Mutating a minibinder against a Listeria acetyltransferase

The binder covers a helical, aromatic-rich patch on ribosomal-protein-S5-alanine N-acetyltransferase from Listeria, along with neighboring strands that mix polar and aromatic side chains. It has 63 residues, with two helices lying across the patch and terminal loops reaching toward the strands.

Target sequence: MKPLETKRLLLIEYTFEMIEATIKGISELEKVTGYDVSEDWPGIDFFFYLPYVLENVKNKPEMTKWTRLVVLKEEGIVIGEIGGQGNPDETGEIELGYSIVTDYQGHGYMKEALSGMIEWLLKQKKIKRIFARSFEQNTASIQVLKGTGFIYQEGHDEMQLGGKITLWELENK

Starting binder: MSSKRPSFEELLEAAADYLVERLEEKEENGEEITEEDLEVIKRFVDKAEEKLESGKEIDFGVL

The predicted pose of the binder on its target:
Amino acid sequence: MKPLETKRLLLIEYTFEMIEATIKGISELEKVTGYDVSEDWPGIDFFFYLPYVLENVKNKPEMTKWTRLVVLKEEGIVIGEIGGQGNPDETGEIELGYSIVTDYQGHGYMKEALSGMIEWLLKQKKIKRIFARSFEQNTASIQVLKGTGFIYQEGHDEMQLGGKITLWELENK
Amino acid sequence: MSSKRPSFEELLEAAADYLVERLEEKEENGEEITEEDLEVIKRFVDKAEEKLESGKEIDFGVL
């Protein structure tokens, strides 16, 4: 798929080959993409998720359209990811997950990436519901969600051993 | 309706299946098991142990 472009970012499709390369080693991902990759990417949780993603993509190759790498154009470097969980092609629902590596946080990159992804998602006729979950203590994520139009869903908090998880939905038009 | 996140056990199973299939494919193709292959396995095992000790769910990209 063509990259989504924002002022400072490219959001590129995270292909099967790129996912495999990420697991094998970051230098392989750099060869496949032609971009540098930030030292701290991917985070532990995203990396641990990748074999599950690969299995799903083997069964449904079209699922790669819902996850993108976040590239900072000025530096030519991968600094994060943004993508959907679930089965959007069948349900019309997408739960967004995202992160930017620590050294690149605080520059508005995640808000910019999320805004670009949302703009693209709203053009996808099959997408009926866009939502996200955030630990209540993750104030940075919550501010990004508020700043991109997500609305907190009262009464839908989930308690986990690690704390309270809040539910946020994009107000759909 | 809500979308479902994979459980930690589903993630563990997928990781184990991938690693086993990868090694079996290398054996079938006559490829050697490298130190890089072993480091990937170690990385998954170490991270799985860390998550089990923490008792926390996998954080699917919320900062």

All structures here are modeled, and every statement about binding is a prediction drawn from them rather than a measurement. Each step mutates the parent sequence, the best binder so far, and only a predicted improvement is carried forward.

Step 1. Predicted affinity following V40Y turns out lower. In the binder's second helix, valine rests against target I23 and K24, whereas tyrosine trades K24 for target F47. Binder P6 and A14 also lose contacts with the patch, suggesting that the large ring disturbs how the binder sits.

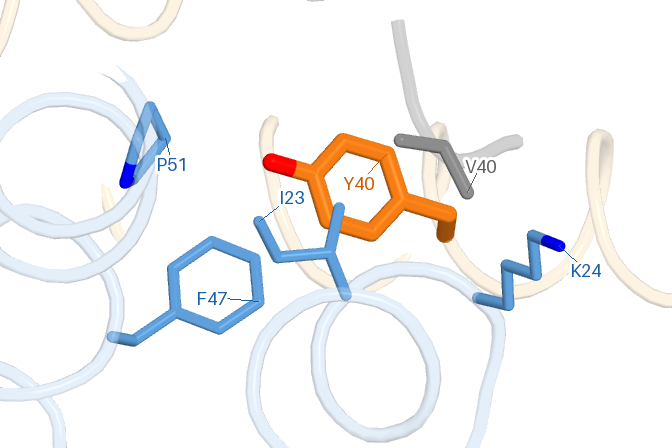
V40Y near target I23, K24 and F47, with the old side chain gray, the new one orange and target residues blue. In every panel, a dashed line is a polar contact in that particular model; only those that persist from model to model count as bonds in the text.

Step 2. V62D is expected to leave affinity for the target intact. This C-terminal loop position only grazes target Y98 and N138 as either residue. Aspartate also brushes target S99, but its charge finds no partner.

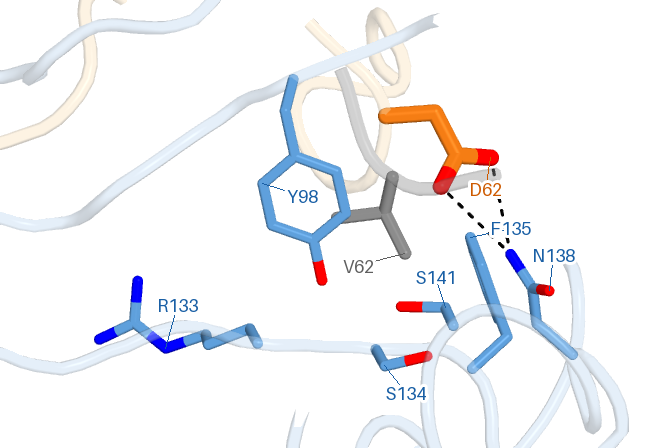
V62D beside target Y98, R133 and N138.

Step 3. Given G61N, we would expect improved binding, and the variant becomes the parent sequence. Glycine hardly reaches target Y98. Asparagine lies against that ring, hydrogen-bonds to the backbone of target R133, and bonds through its own backbone to target N138. A small amide seems well suited to anchoring the loop among these polar groups.

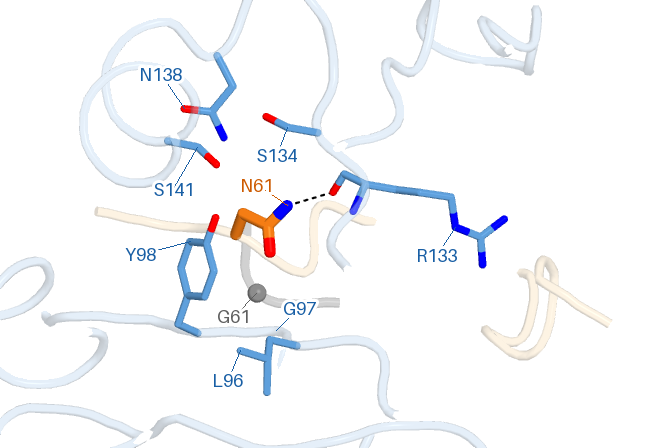
G61N among target Y98, R133 and N138.

Step 4. For S2K, we'd expect binding on par with the parent sequence's. Near the binder's N-terminus, serine only skims target R133 and E158, and lysine makes no lasting contact, so there is apparently little to lose.

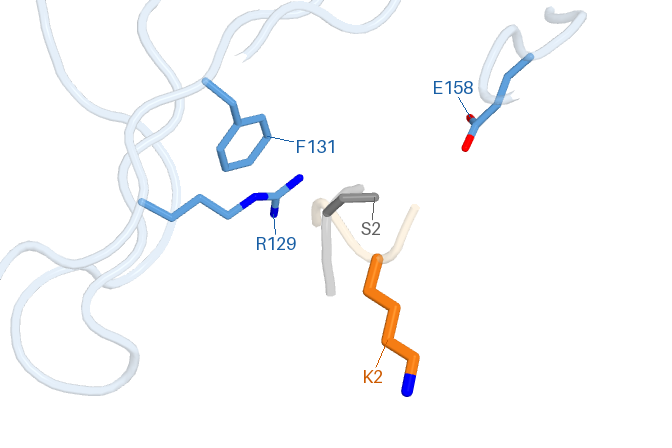
S2K near target R129, F131 and E158.

Step 5. A15L hurts predicted binding. Alanine in the first helix sits against target P51, and leucine adds target F48, while binder S3 loses its hydrogen bond to target R133. Crowding is possible, but the contacts do not clearly explain the result.

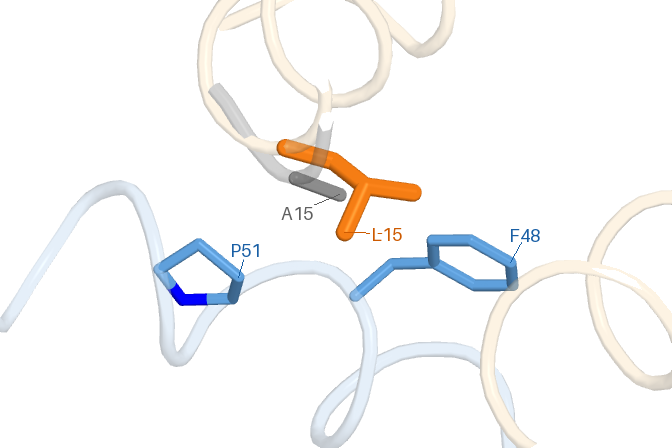
A15L beside target F48 and P51.

Step 6. The modeled interaction of the K4Y variant keeps the strength of the parent sequence. Lysine makes only glancing contacts, while tyrosine meets target Q85, G86, E93 and F131, hydrogen-bonding to E93 and, through its backbone, to target E95. The cost of ordering a flexible terminus may offset these gains.

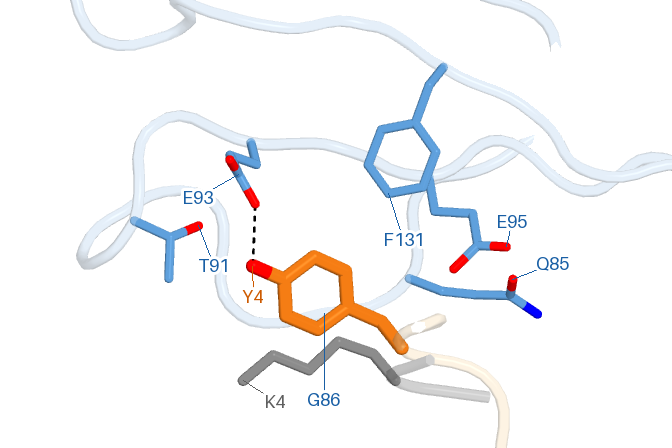
K4Y among target Q85, G86, E93, E95 and F131.

Step 7. Computed affinity following S2K+F60Y+L63G comes out lower. Binder K2 stays unengaged, and Y60 preserves phenylalanine's contacts with target Y49 and Y98. Glycine, however, gives up leucine's packing against target Y98, M110, A140, S141 and V144. Vacating this largely hydrophobic site is the likeliest cause, though L63G is not tested alone.

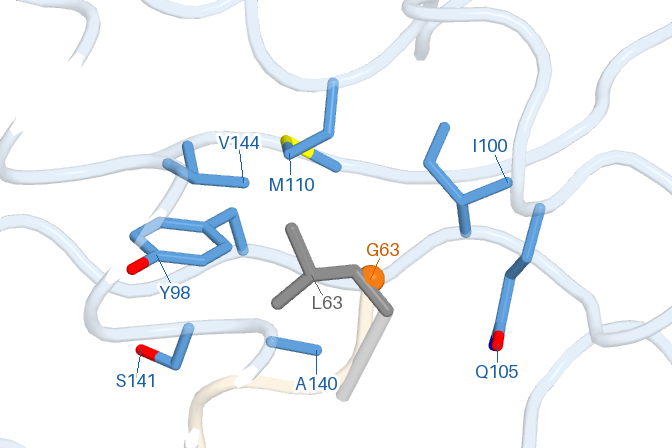
L63G among target Y98, M110, A140 and V144.

Step 8. F44Y is expected to raise affinity, and it is kept. The ring, on the second helix, retains its contacts with target I23, F47, F48 and P51, and the new hydroxyl hydrogen-bonds to the backbone of F47. The benefit probably comes from adding a polar bond without sacrificing packing.

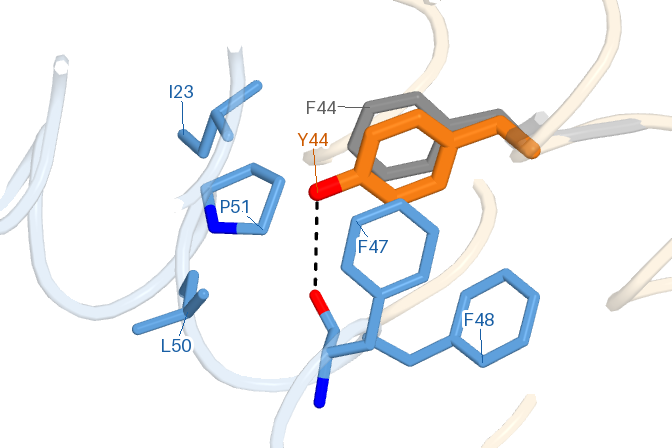
F44Y against target I23, F47, F48 and P51.

Step 9. Given L11A, we would expect essentially unaltered binding. Leucine in the first helix touches target F48, Y49 and Y52, while alanine reaches only F48. The lost packing seems dispensable, perhaps because binder P6 also covers both tyrosines.

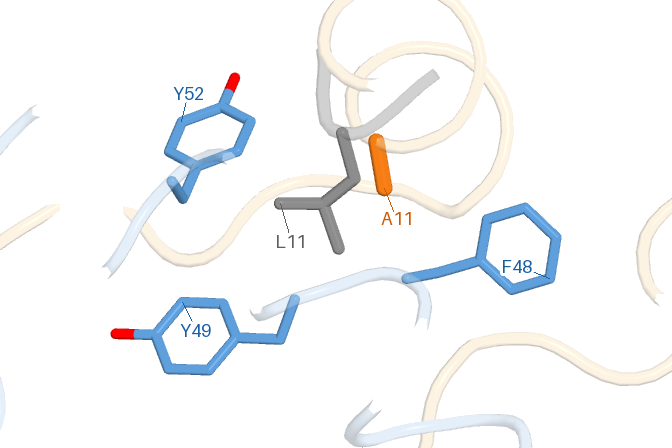
L11A beside target F48, Y49 and Y52.

Step 10. For R5F, we'd expect weaker binding than the parent sequence's. From the N-terminal loop, arginine forms a salt bridge with target E95 and hydrogen bonds to target Q85 and the backbone of target R133. Phenylalanine can make none of these and scarcely meets the surface, which likely explains the loss.

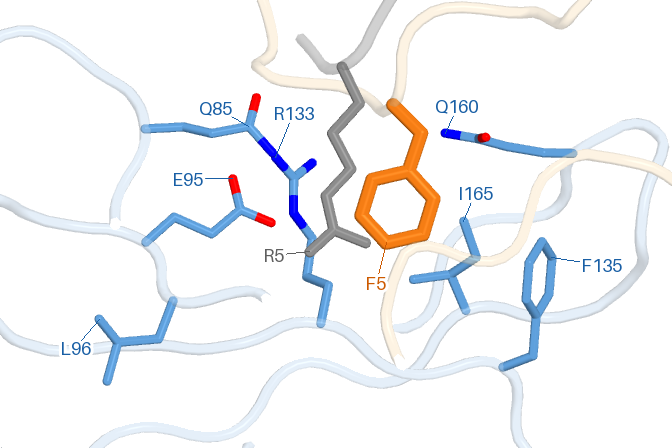
R5F near target Q85, E95 and R133.

Step 11. V40I+K47I+L63A helps predicted binding, and all three mutations are carried forward. Binder I40 still touches target K24, while I47 keeps lysine's contacts with target I44, F47 and F48, hydrophobic partners that may prefer an uncharged neighbor. Binder A63 lets go of target S141 and V144 but, unlike glycine, holds Y98, M110 and A140. No single mutation can be given the credit.

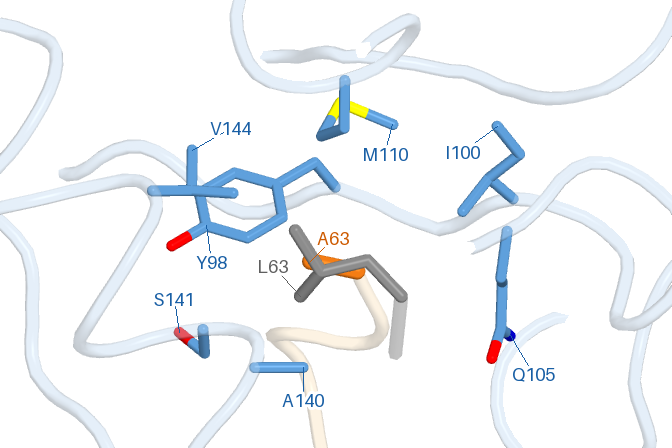
L63A among target Y98, M110, A140 and V144.

Step 12. The modeled interaction of the R43K+Y44I+A48I variant loses strength. Binder positions 43 and 48 still meet target F47 and F48, respectively. At binder position 44, isoleucine touches only target F47, losing the backbone hydrogen bond and the contacts with target I23, F48 and P51. The missing tyrosine is the main suspect, although the other mutations may contribute.

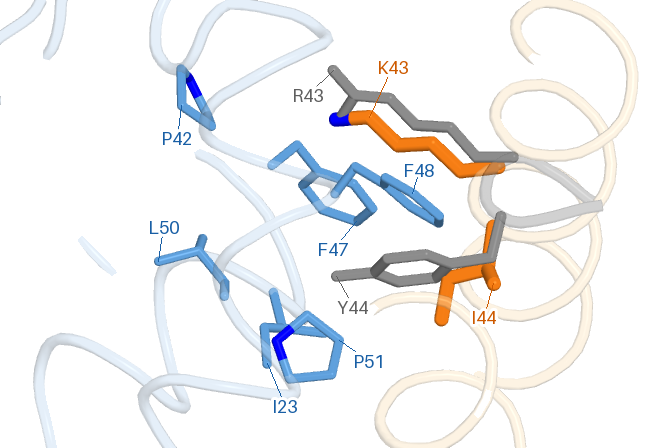
R43K+Y44I near target I23, F47, F48 and P51.

Step 13. Predicted affinity following M1S+K4T+E57D is about unchanged. Binder position 1 leaves target F131, while T4 gains contact with target G86 and a hydrogen bond to target E95. The shorter D57 loses glutamate's hold on target L161 and G162. These effects may cancel, or each may be small.

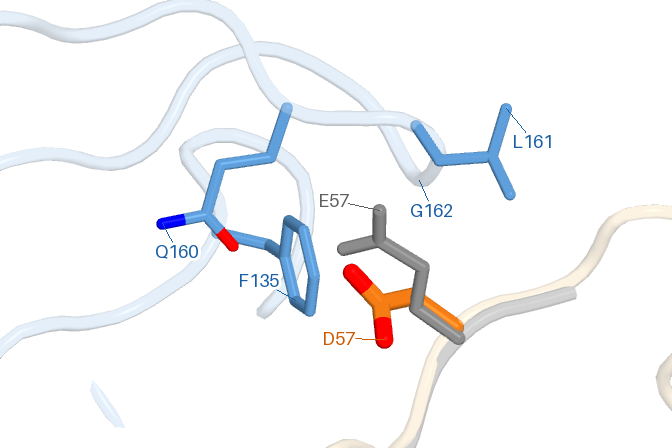
E57D near target F135, L161 and G162.

Step 14. S2K, tried on the current parent sequence, is again expected to leave affinity intact. Serine now hydrogen-bonds to target E93, whereas lysine only brushes target E93 and R129. That bond apparently contributes little.

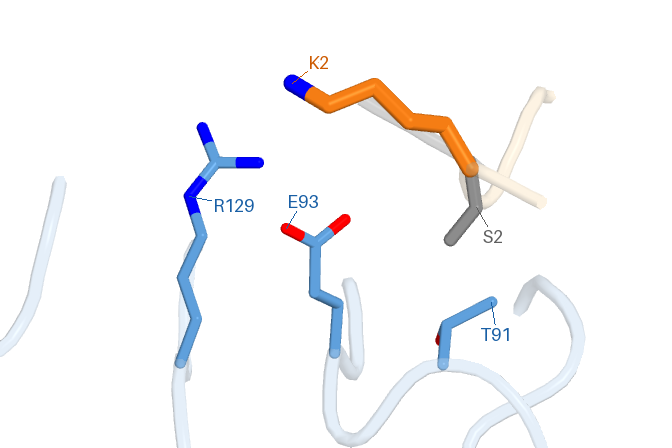
S2K beside target T91, E93 and R129.

Step 15. Given K51R, we would expect much the same binding. Both residues form a salt bridge from the second helix to target D45, so either positive group appears to serve.

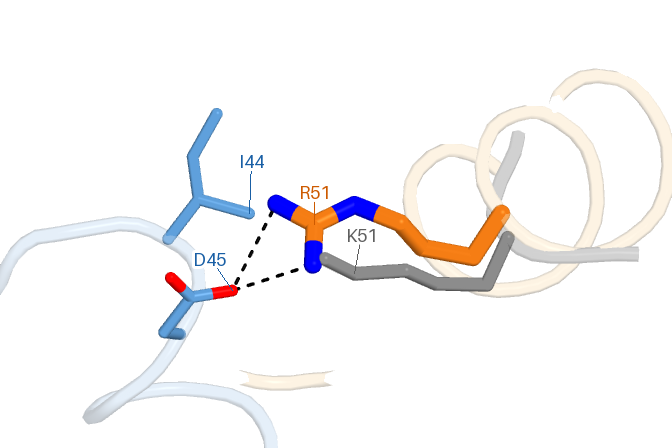
K51R near target I44 and D45.

Step 16. For L12M, we'd expect binding level with the parent sequence's. Methionine leans on target F48 from the first helix as leucine does, consistent with their similar size and hydrophobic character.

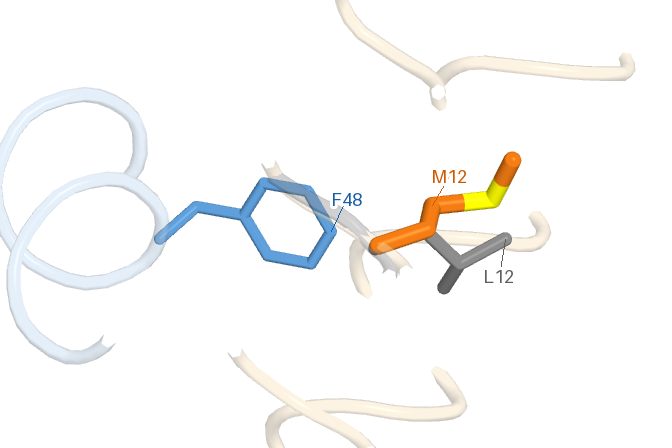
L12M against target F48.

Step 17. Y18D hurts computed binding. Tyrosine in the first helix covers target I23, P51 and L54, which aspartate hardly reaches. A short, charged side chain is probably a poor match for this nonpolar surface.

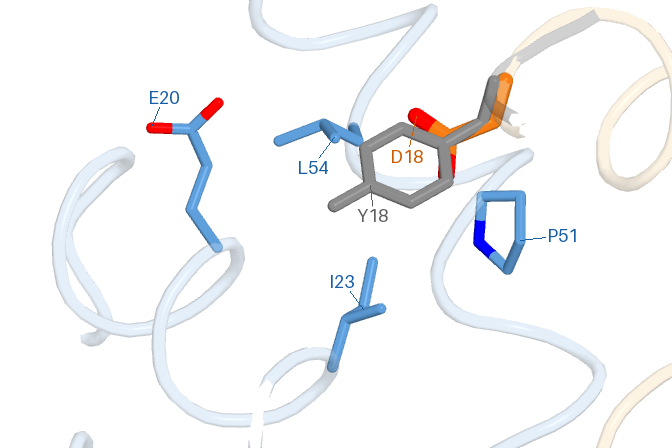
Y18D near target I23, P51 and L54.

Step 18. The predicted interaction of the D59H variant weakens against the parent sequence. Histidine keeps the loop's backbone hydrogen bond to target D45 but loses aspartate's packing against target F135 and its hydrogen bond to target N138. Binder F60 picks up both partners, apparently without making up the difference.

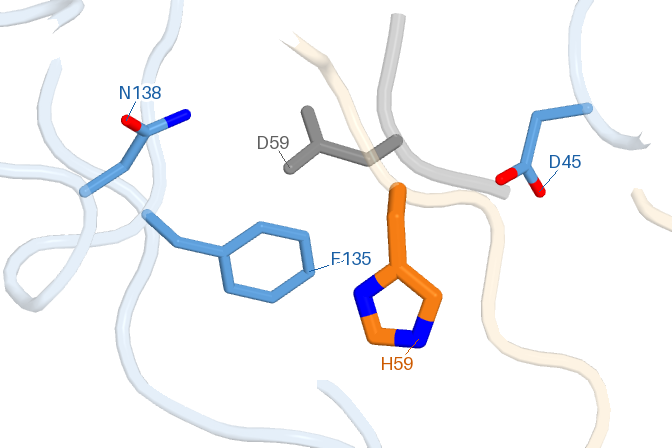
D59H among target D45, F135 and N138.

Step 19. Modeled affinity following E10D turns out about the same. Either acid on the first helix only grazes target Y52, so side-chain length seems unimportant here.

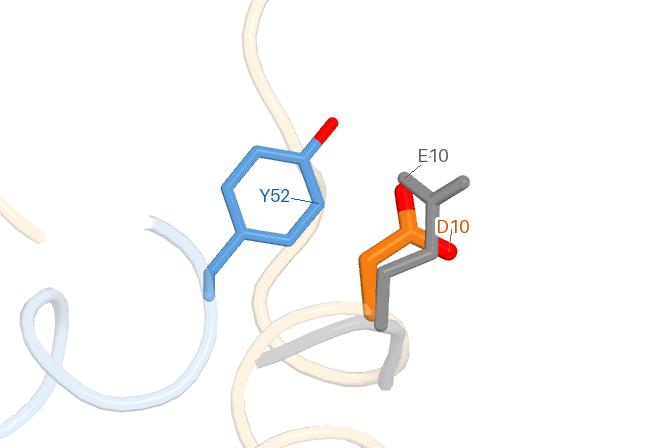
E10D beside target Y52.

The best design is the one from step 11. It carries V40I+F44Y+K47I+G61N+L63A and is predicted to bind far better than the starting binder, with a confidently modeled interface.

Final binder: MSSKRPSFEELLEAAADYLVERLEEKEENGEEITEEDLEIIKRYVDIAEEKLESGKEIDFNVA

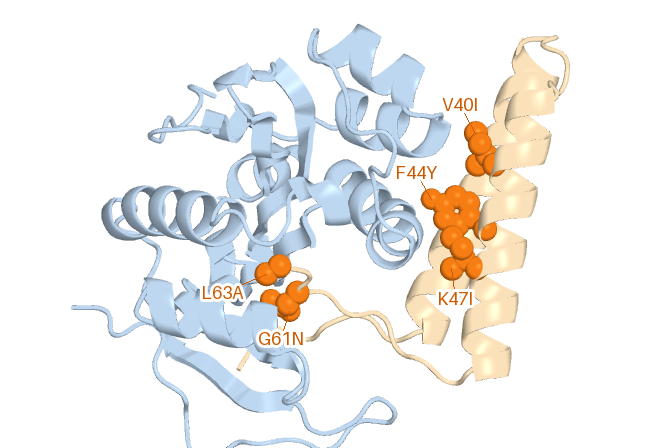
The final complex, with the target pale blue, the binder pale orange and side chains that differ from the start as orange spheres.

Over the target's helical patch, the predictions favor aromatic side chains on the binder: Y18 against target I23, P51 and L54, and Y44 combining ring packing with a hydrogen bond to the backbone of target F47. Isoleucines at binder positions 40 and 47 are favored in combination with A63, and either lysine or arginine at position 51 pairs with target D45.

In the binder's loops, they favor specific polar groups: R5 for target E95 and Q85, D59 for target N138, and N61 for target Y98 and the nearby backbone. Binder position 63 appears to need at least a small nonpolar side chain facing target Y98, M110 and A140.

The predictions argue against bulky replacements such as leucine at binder position 15 or tyrosine at 40, against removing the rings at 18 and 44, and against giving up the polar contacts at 5 and 59. The mutations tried in the binder's first four residues make little predicted difference, even when they add contacts.